# Fitting a Minibinder to a Mixed Polar and Nonpolar Surface

A site that mixes exposed hydrophobic groups with both kinds of charge poses a chemical problem: a binder must cover the nonpolar surface without stranding charges away from water. The target here, a bacteriophage T5 Orf172 DNA-binding domain-containing protein from Pseudomonadota, presented such a site.

Target sequence: MESNEIVYVLSNAAMPGILKIGRTTQKGVEDRMSQLYSTGVPLPFDCEYAAMVDDCQKVESALHTAFGPYRINPKREFFEIEAEQAIAVLKLLKLEDVTPEIAADLNKGVTSSEKASAEKVKKQRRPRMDFHEMGIPDGSTLNFEDNVSTVEVCSNRNVLHEGEVTNLTAVTRKLLNNDYDVRPGPRWSFNGELLTEVYQATYGDED

The starting minibinder had 66 residues, forming two helices joined by a loop.

Starting sequence: MTAFAQYKRDYKRRRKEYMDKVFEDVPPDYSDSDSLDDLFFDAYMKFDRMMIREFRRRVREEMERQ

The predicted pose of the binder on its target:
């Protein structure tokens, strides 16, 4: 029963929302993990979960089949799924959770500079929202999360609400009855699309 | 249709088409998975950059008209 049969679920900040599901069967698992960070991979992988299992080939194959509709290309094991989907299955099948060991092995091939670059991608500074830069012209209607409240965009940074020129943060605070400001992006939509998504496409770093 | 709605509508379909083209000549039973991960990352980054640039260009054009 002694086996180094491991199934792992990795993420990468360069590809948000996409997971790698793979396996290893060798005592050289440390070397395998360090090899995953090749010269062509722009940021290091993060380990979301890793489990020792009885038959890693069988378990990996079952996951690839189950998540097949979300596989981006049949020749690579990258899936557009939530980590929790794969973890829930692996928790049923695991003999041992080896996530800390795999995470440590992944870090052995990563320099301090590469770790800093990965953290920079995760923590990128956020420009101020500008409606016109986001492709939202004056006169556009924005809908609040309650599906009732609306505002009209009247400039690059301002909206009309109940006949008064204001900003979206102030309206959001008022509608939530908060005594503090909250981010408006996840609470307002334009043509059925969250402002957060439009913002990310407008200002997200492509390099 | 807004620039963002078009970008979102087309993204997954165009990604599939792009990735299928990139991997067209790769044998179906290739055992060197690490080198193909490099190809996947390169293709993903190029495709995503292309889609973002098209979205941003369309926004500029639309705003210049108004």
């Amino acid at each position: 029963m002694e086996s180094n049969e491991i199934v792992y679920v990795l993420s990468n900040a360069a590809m948000p929302g996409i997971l790698k599901i793979g396996r290893t069967t060798q005592k050289g698992v440390e070397d395998r993990m360090s090899q995953l960070y090749s010269t062509g991979v722009p940021l290091p992988f993060d380990c979301e979960y890793a489990a020792m299992v009885d038959d890693c080939q069988k378990v990996e194959s079952a996951l690839h089949t189950a998540f097949g509709p979300y596989r981006i290309n049949p020749k690579r094991e990258f899936f557009e799924i939530e980590a929790e989907q794969a973890i829930a299955v692996l928790k049923l099948l695991k003999l041992e959770d080896v996530t800390p060991e795999i995470a440590a092995d992944l870090n052995k091939g990563v320099t301090s500079s590469e770790k800093a670059s990965a953290e920079k991608v995760k923590k990128q500074r956020r420009p101020r929202m500008d409606f016109h830069e986001m492709g939202i012209p004056d006169g556009s209607t924005l809908n609040f999360e309650d599906n009732v409240s609306t505002v009209e965009v009247c400039s690059n940074r301002n909206v009309l609400h109940e006949g008064e020129v204001t900003n979206l943060t102030a309206v959001t605070r008022k509608l939530l009855n908060n005594d503090y400001d909250v981010r408006p992006g996840p609470r307002w939509s334009f043509n059925g699309e969250l402002l957060t998504e439009v913002y990310q496409a407008t200002y997200g770093d492509e390099d | 249709m807004t620039a963002f709605a078009q970008y979102k509508r087309d993204y997954k379909r165009r990604r599939k088409e792009y990735m299928d083209k990139v991997f067209e000549d790769v044998p179906p039973d290739y055992s060197d998975s690490d080198s193909l991960d490099d190809l996947f990352f390169d293709a993903y980054m190029k495709f995503d950059r292309m889609m973002i640039r098209e979205f941003r260009r369309r926004v500029r054009e639309e705003m210049e008209r108004q």

All structures and outcomes below were computed rather than measured, and real binding may differ. Each variant was compared with the parent sequence, the best design at that point. Mutations always refer to the binder.

## 1. V26W+F40I

V26W+F40I ranked far worse and was discarded. In the parent, loop residue V26 had made a backbone hydrogen bond to target K75, while F40 in helix 2 lay against target M15, I72, R76 and F78. The variant could not be placed reliably. Added bulk in the loop or loss of the broad aromatic ring could have been responsible.

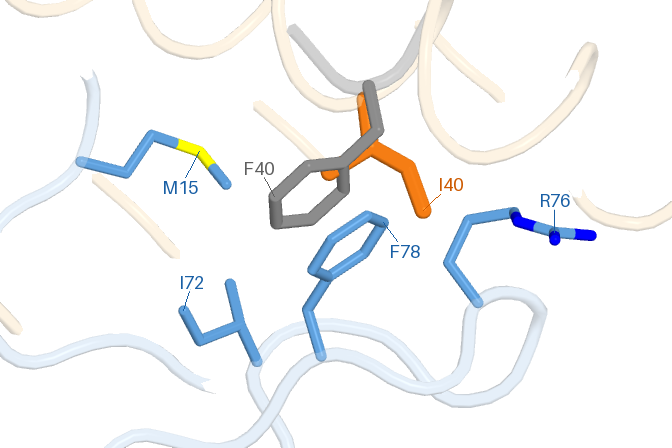
F40I overlaid on the parent's pose near target M15, I72, R76 and F78, with the old side chain gray, the new one orange and the target blue. Only one of the repeated predictions is pictured each time, with dashes for its possible hydrogen bonds; only those that persist from model to model count as bonds in the text.

## 2. K8M+Y44Q

K8M+Y44Q gave a much poorer predicted binder and was not kept. K8 in helix 1 had formed salt bridges with target E193 and E197, which neutral methionine cannot do. Y44 in helix 2 had covered target M15 and I18. No dependable model of the complex emerged, and the two effects could not be separated.

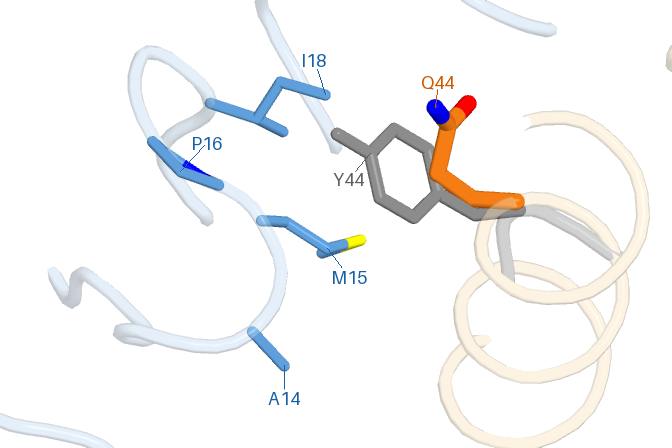
Y44Q overlaid on the parent's pose beside target A14, M15, P16 and I18.

## 3. F23L+V59L

F23L+V59L was computed to be strongly unfavorable, so the parent stayed. F23 in helix 1 had rested on target N73, K75 and R76, and V59 in helix 2 on target G135. Leucine might have covered the first patch poorly or crowded the second, but the variant's placement was too uncertain to tell.

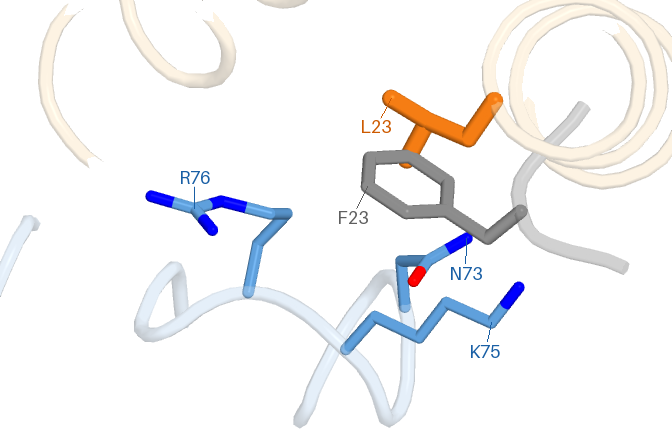
F23L with target N73, K75 and R76.

## 4. R49K

R49K was predicted to be harmless, but brought no gain and was not adopted. In helix 2, arginine had only grazed target E206 and D207, whereas lysine settled against E206. Elsewhere, binder S33 lost its hydrogen bond to target R32. Either positive side chain apparently suited this acidic end of the target.

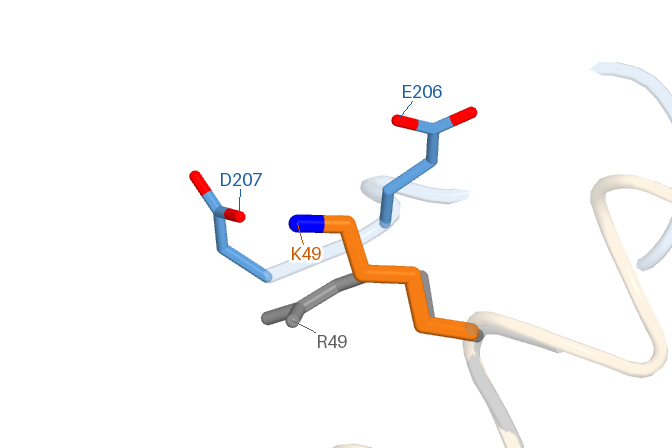
R49K beside target E206 and D207.

## 5. D20Y+V59L

The ranking fell sharply with D20Y+V59L, which was rejected. D20 in helix 1 had made only marginal contact with target N73, and the variant had no trustworthy pose. A second failure involving V59L suggested limited room near target G135, although that mutation was never tested alone.

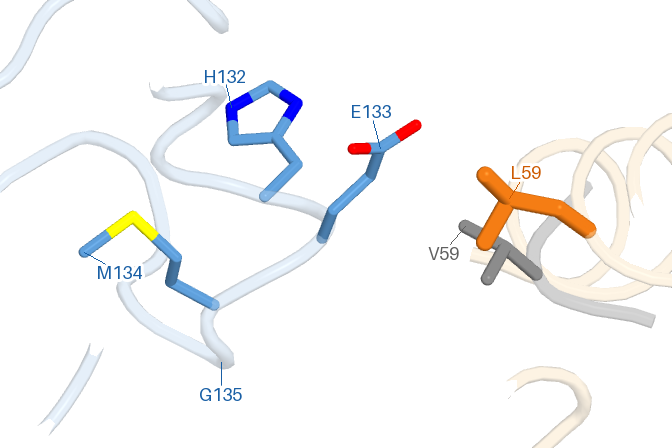
V59L near target H132, E133, M134 and G135.

## 6. F40E+Y44T

F40E+Y44T was predicted to destabilize the complex severely and was dropped. It removed two helix 2 rings that had flanked target M15, and no convincing pose remained. Placing a carboxylate against target M15, I72 and F78 would probably carry a desolvation cost, though the shorter side chain at binder position 44 may also have contributed.

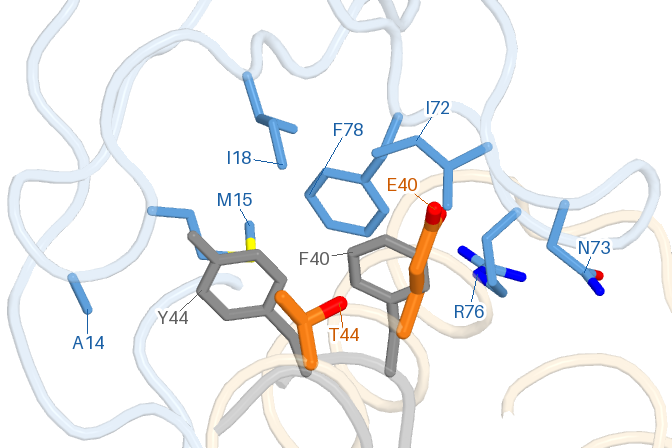
F40E+Y44T overlaid on the parent's pose among target M15, I18, I72, R76 and F78.

## 7. D34S+I52R

D34S+I52R ranked better and became the parent sequence. At the start of helix 2, S34 exchanged aspartate's salt bridge with target R32 for a hydrogen bond to the backbone of target Q35. Farther along, I52 had scarcely reached the target. R52 lay against target A201 and G204 and hydrogen-bonded to the backbone of G204 and D205.

Arginine's length and hydrogen-bond donors suit exposed carbonyls, a plausible reason for the gain, but neither mutation was isolated. Other contacts shifted too: binder M45 met target A14, and binder R53 lost its salt bridge to target E206.

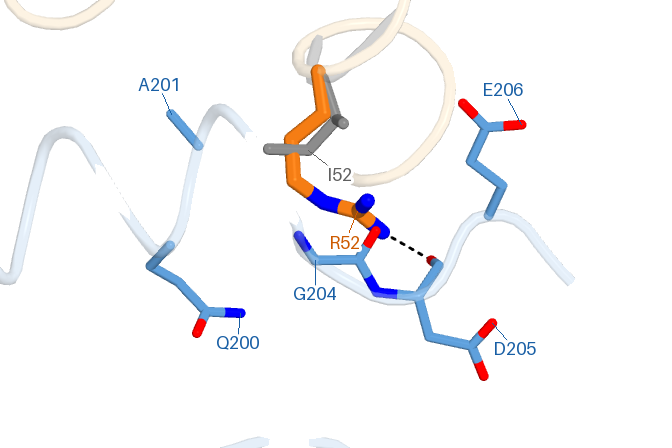
I52R with target Q200, A201, G204, D205 and E206.

## 8. R52L+R53H

A poorer predicted binder resulted from R52L+R53H, and both arginines were retained. L52 still touched target A201 but could not make arginine's hydrogen bonds to the target backbone. Its helix 2 neighbor, position 53, went from brushing target E206 to having no consistent contact. Losing donors and positive charge beside an acidic tail probably mattered.

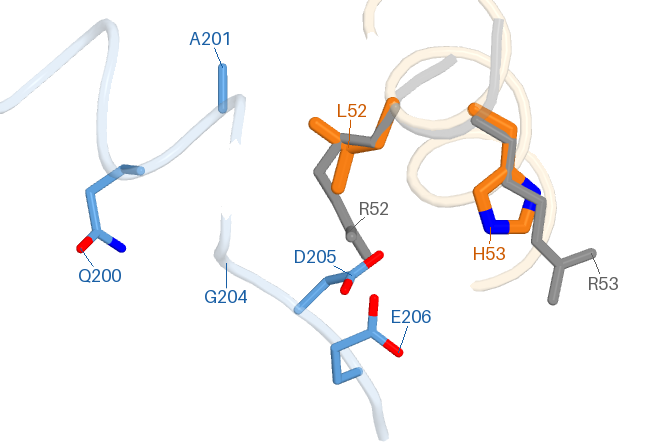
R52L+R53H near target A201, G204, D205 and E206.

## 9. D37V+Y44W

D37V+Y44W was predicted to be very harmful and was set aside. D37 in helix 2 had formed salt bridges with target K20 and R76, which valine cannot replace. Tryptophan also demanded more room near target M15 and I18. Without a reliable pose, both explanations remained open.

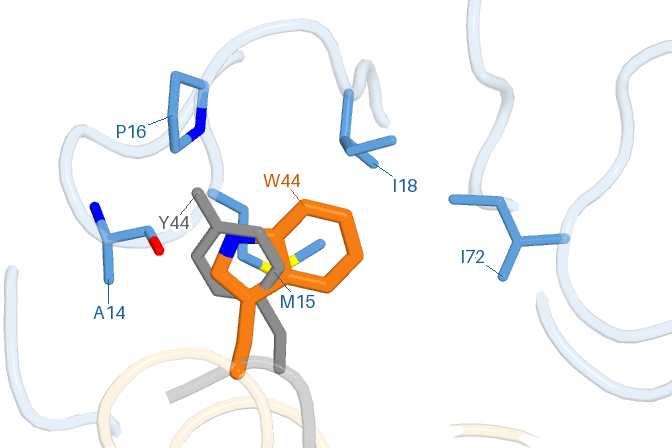
Y44W among target A14, M15, P16, I18 and I72.

## 10. K12M+R53H

K12M+R53H ranked worse, leaving the parent unchanged. In helix 1, the salt bridge from K12 to target E80 gave way to a faint methionine contact, and H53 again found no steady partner. The lost ion pair was a reasonable suspect, but so was R53H, now shared by two poorer variants.

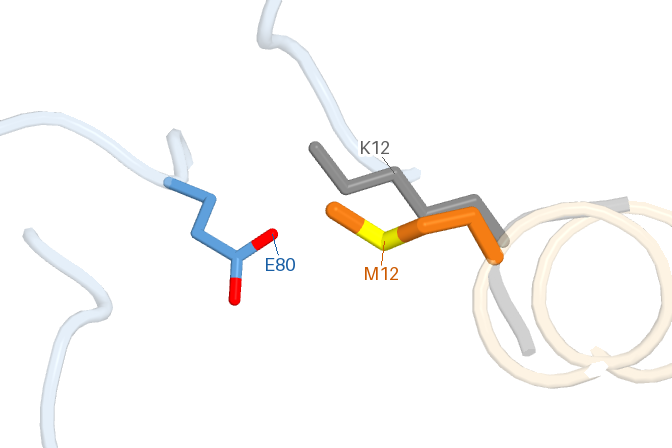
K12M beside target E80.

## 11. F41V

On its own, F41V was predicted to stabilize the complex, and it was carried forward. This helix 2 phenylalanine had contacted target N12, M15, V41 and P42. Valine kept only M15 and P42, while binder D37 gained packing against target K20. The smaller side chain may have let the helix seat more comfortably, showing that touching more residues need not mean fitting better.

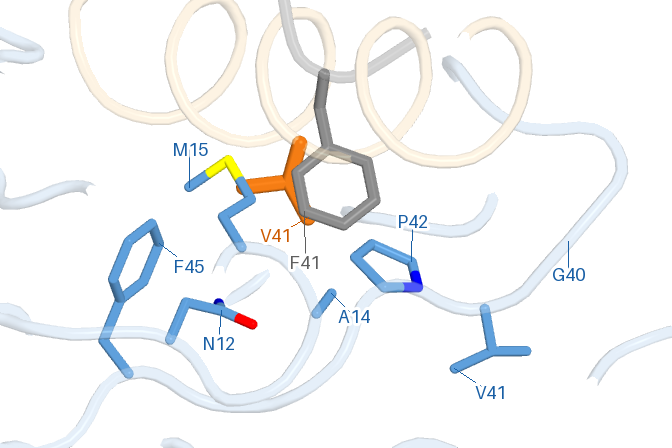
F41V among target N12, M15, V41, P42 and F45.

## 12. Y44N

Y44N left the ranking essentially unchanged, and tyrosine was kept. Asparagine maintained contact with target M15 but lost I18. The ring therefore seemed dispensable in this parent. That hinted that K8M, F40E and D37V had hurt the earlier paired variants, although those had different parents and different replacements for Y44.

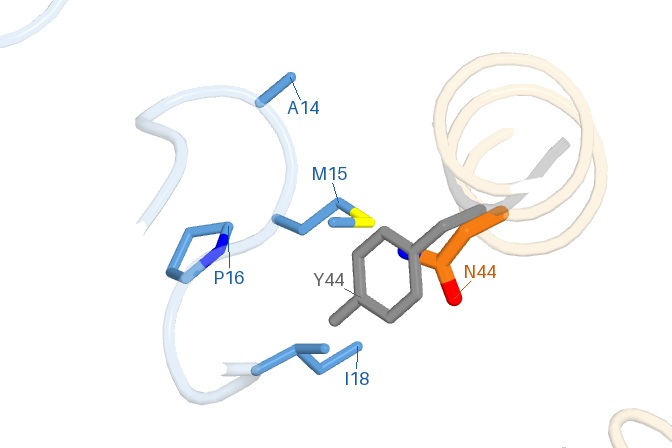
Y44N with target A14, M15, P16 and I18.

## 13. D37Q

The single mutation D37Q was computed to be unfavorable and was rejected. Glutamine still touched target K20, but lost the salt bridges to K20 and R76 and the packing against F78. Negative charge appeared valuable here, even with target E77 close enough to repel it.

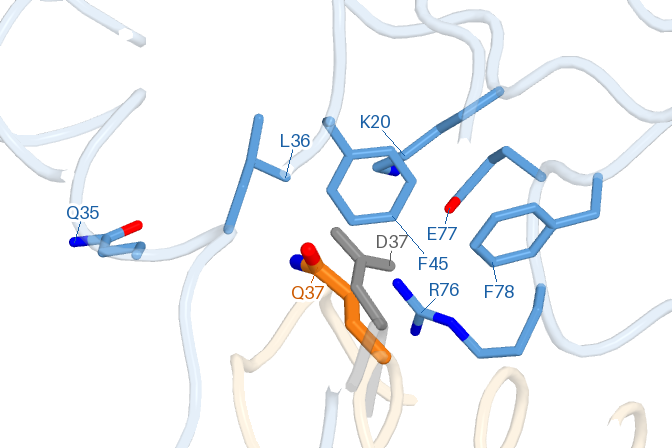
D37Q near target K20, R76, E77 and F78.

## 14. F23M

F23M ranked about level with the parent and was not taken up. Methionine preserved the packing against target N73, K75 and R76, along with the backbone hydrogen bond to K75. A long, flexible nonpolar side chain could evidently stand in for the ring.

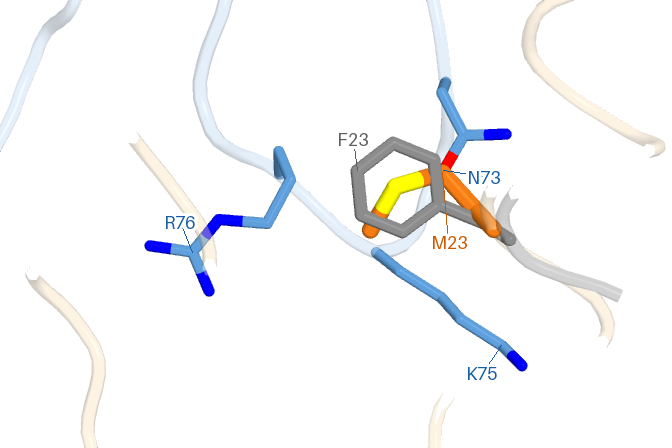
F23M beside target N73, K75 and R76.

## 15. Y30E+D38A

Y30E+D38A produced a better predicted binder and became the parent sequence. Loop position 30 had no persistent target contact before or after. In helix 2, D38 had also lacked a partner in the parent, whereas A38 packed against target V41. Binder D29 gained a salt bridge to target R76, and binder S34 met target L36.

Alanine favors helices and is easier to bury than aspartate, which may explain the gain. An indirect contribution from E30 could not be excluded.

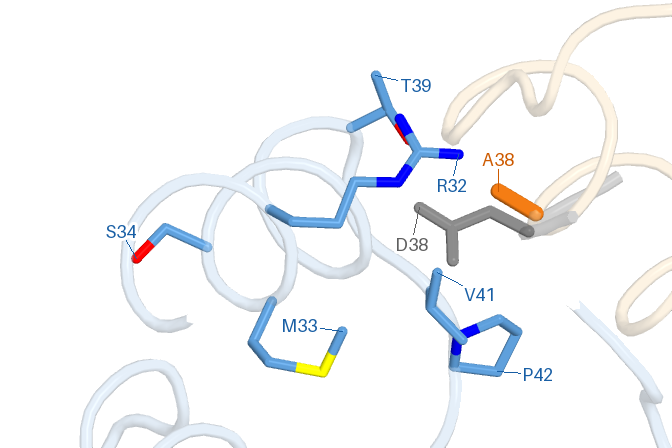
D38A with target R32, T39, V41 and P42.

## 16. S33D+M45K

S33D+M45K was computed to be roughly neutral and was not retained. Loop residue 33 bonded to target R76 through its own backbone, so the bond survived the side-chain exchange. In helix 2, K45 kept methionine's contact with target A14, perhaps through its hydrocarbon stem, but lost P42.

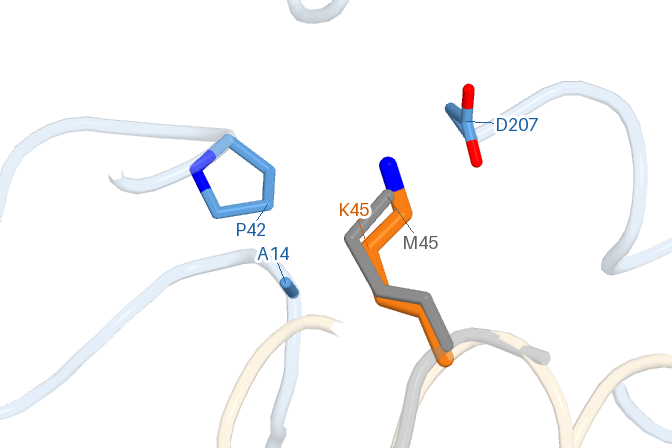
M45K near target A14, P42 and D207.

## What the target wants from a binder

The best design carried D34S+I52R, F41V and Y30E+D38A. It ranked far better than the start, and its interface was predicted with confidence.

Final sequence: MTAFAQYKRDYKRRRKEYMDKVFEDVPPDESDSSSLDALFVDAYMKFDRMMRREFRRRVREEMERQ

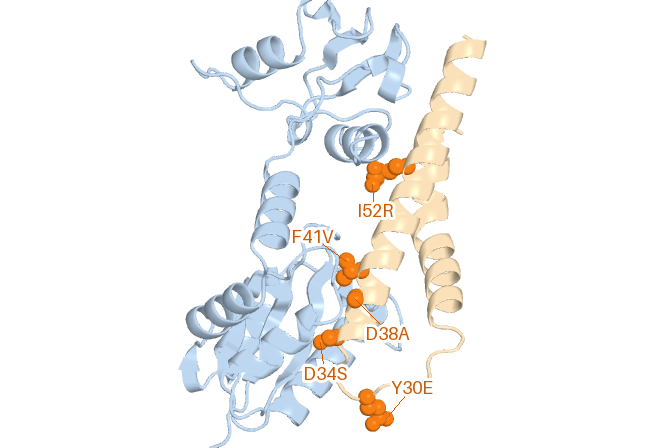
The final complex, with the target pale blue, the binder pale orange and side chains that differ from the start as orange spheres.

The predictions favored a nonpolar face on helix 2, with compact A38 and V41 beside F40, covering the surface around target M15, V41 and F78. Binder position 23 accepted phenylalanine or methionine, while positions 33, 44, 45 and 49 each tolerated a substitution.

Around that face, they favored complementary polar groups. Binder D37, paired with target K20 and R76, had the clearest support. Evidence for R52 against the target's terminal backbone, and for K8 and K12 opposite its glutamates, came from paired mutations.

The predictions argued against neutralizing binder D37 or restoring phenylalanine at position 41. Less certainly, they disfavored replacing F40, enlarging V59 or removing positive charge at positions 8, 12, 52 and 53.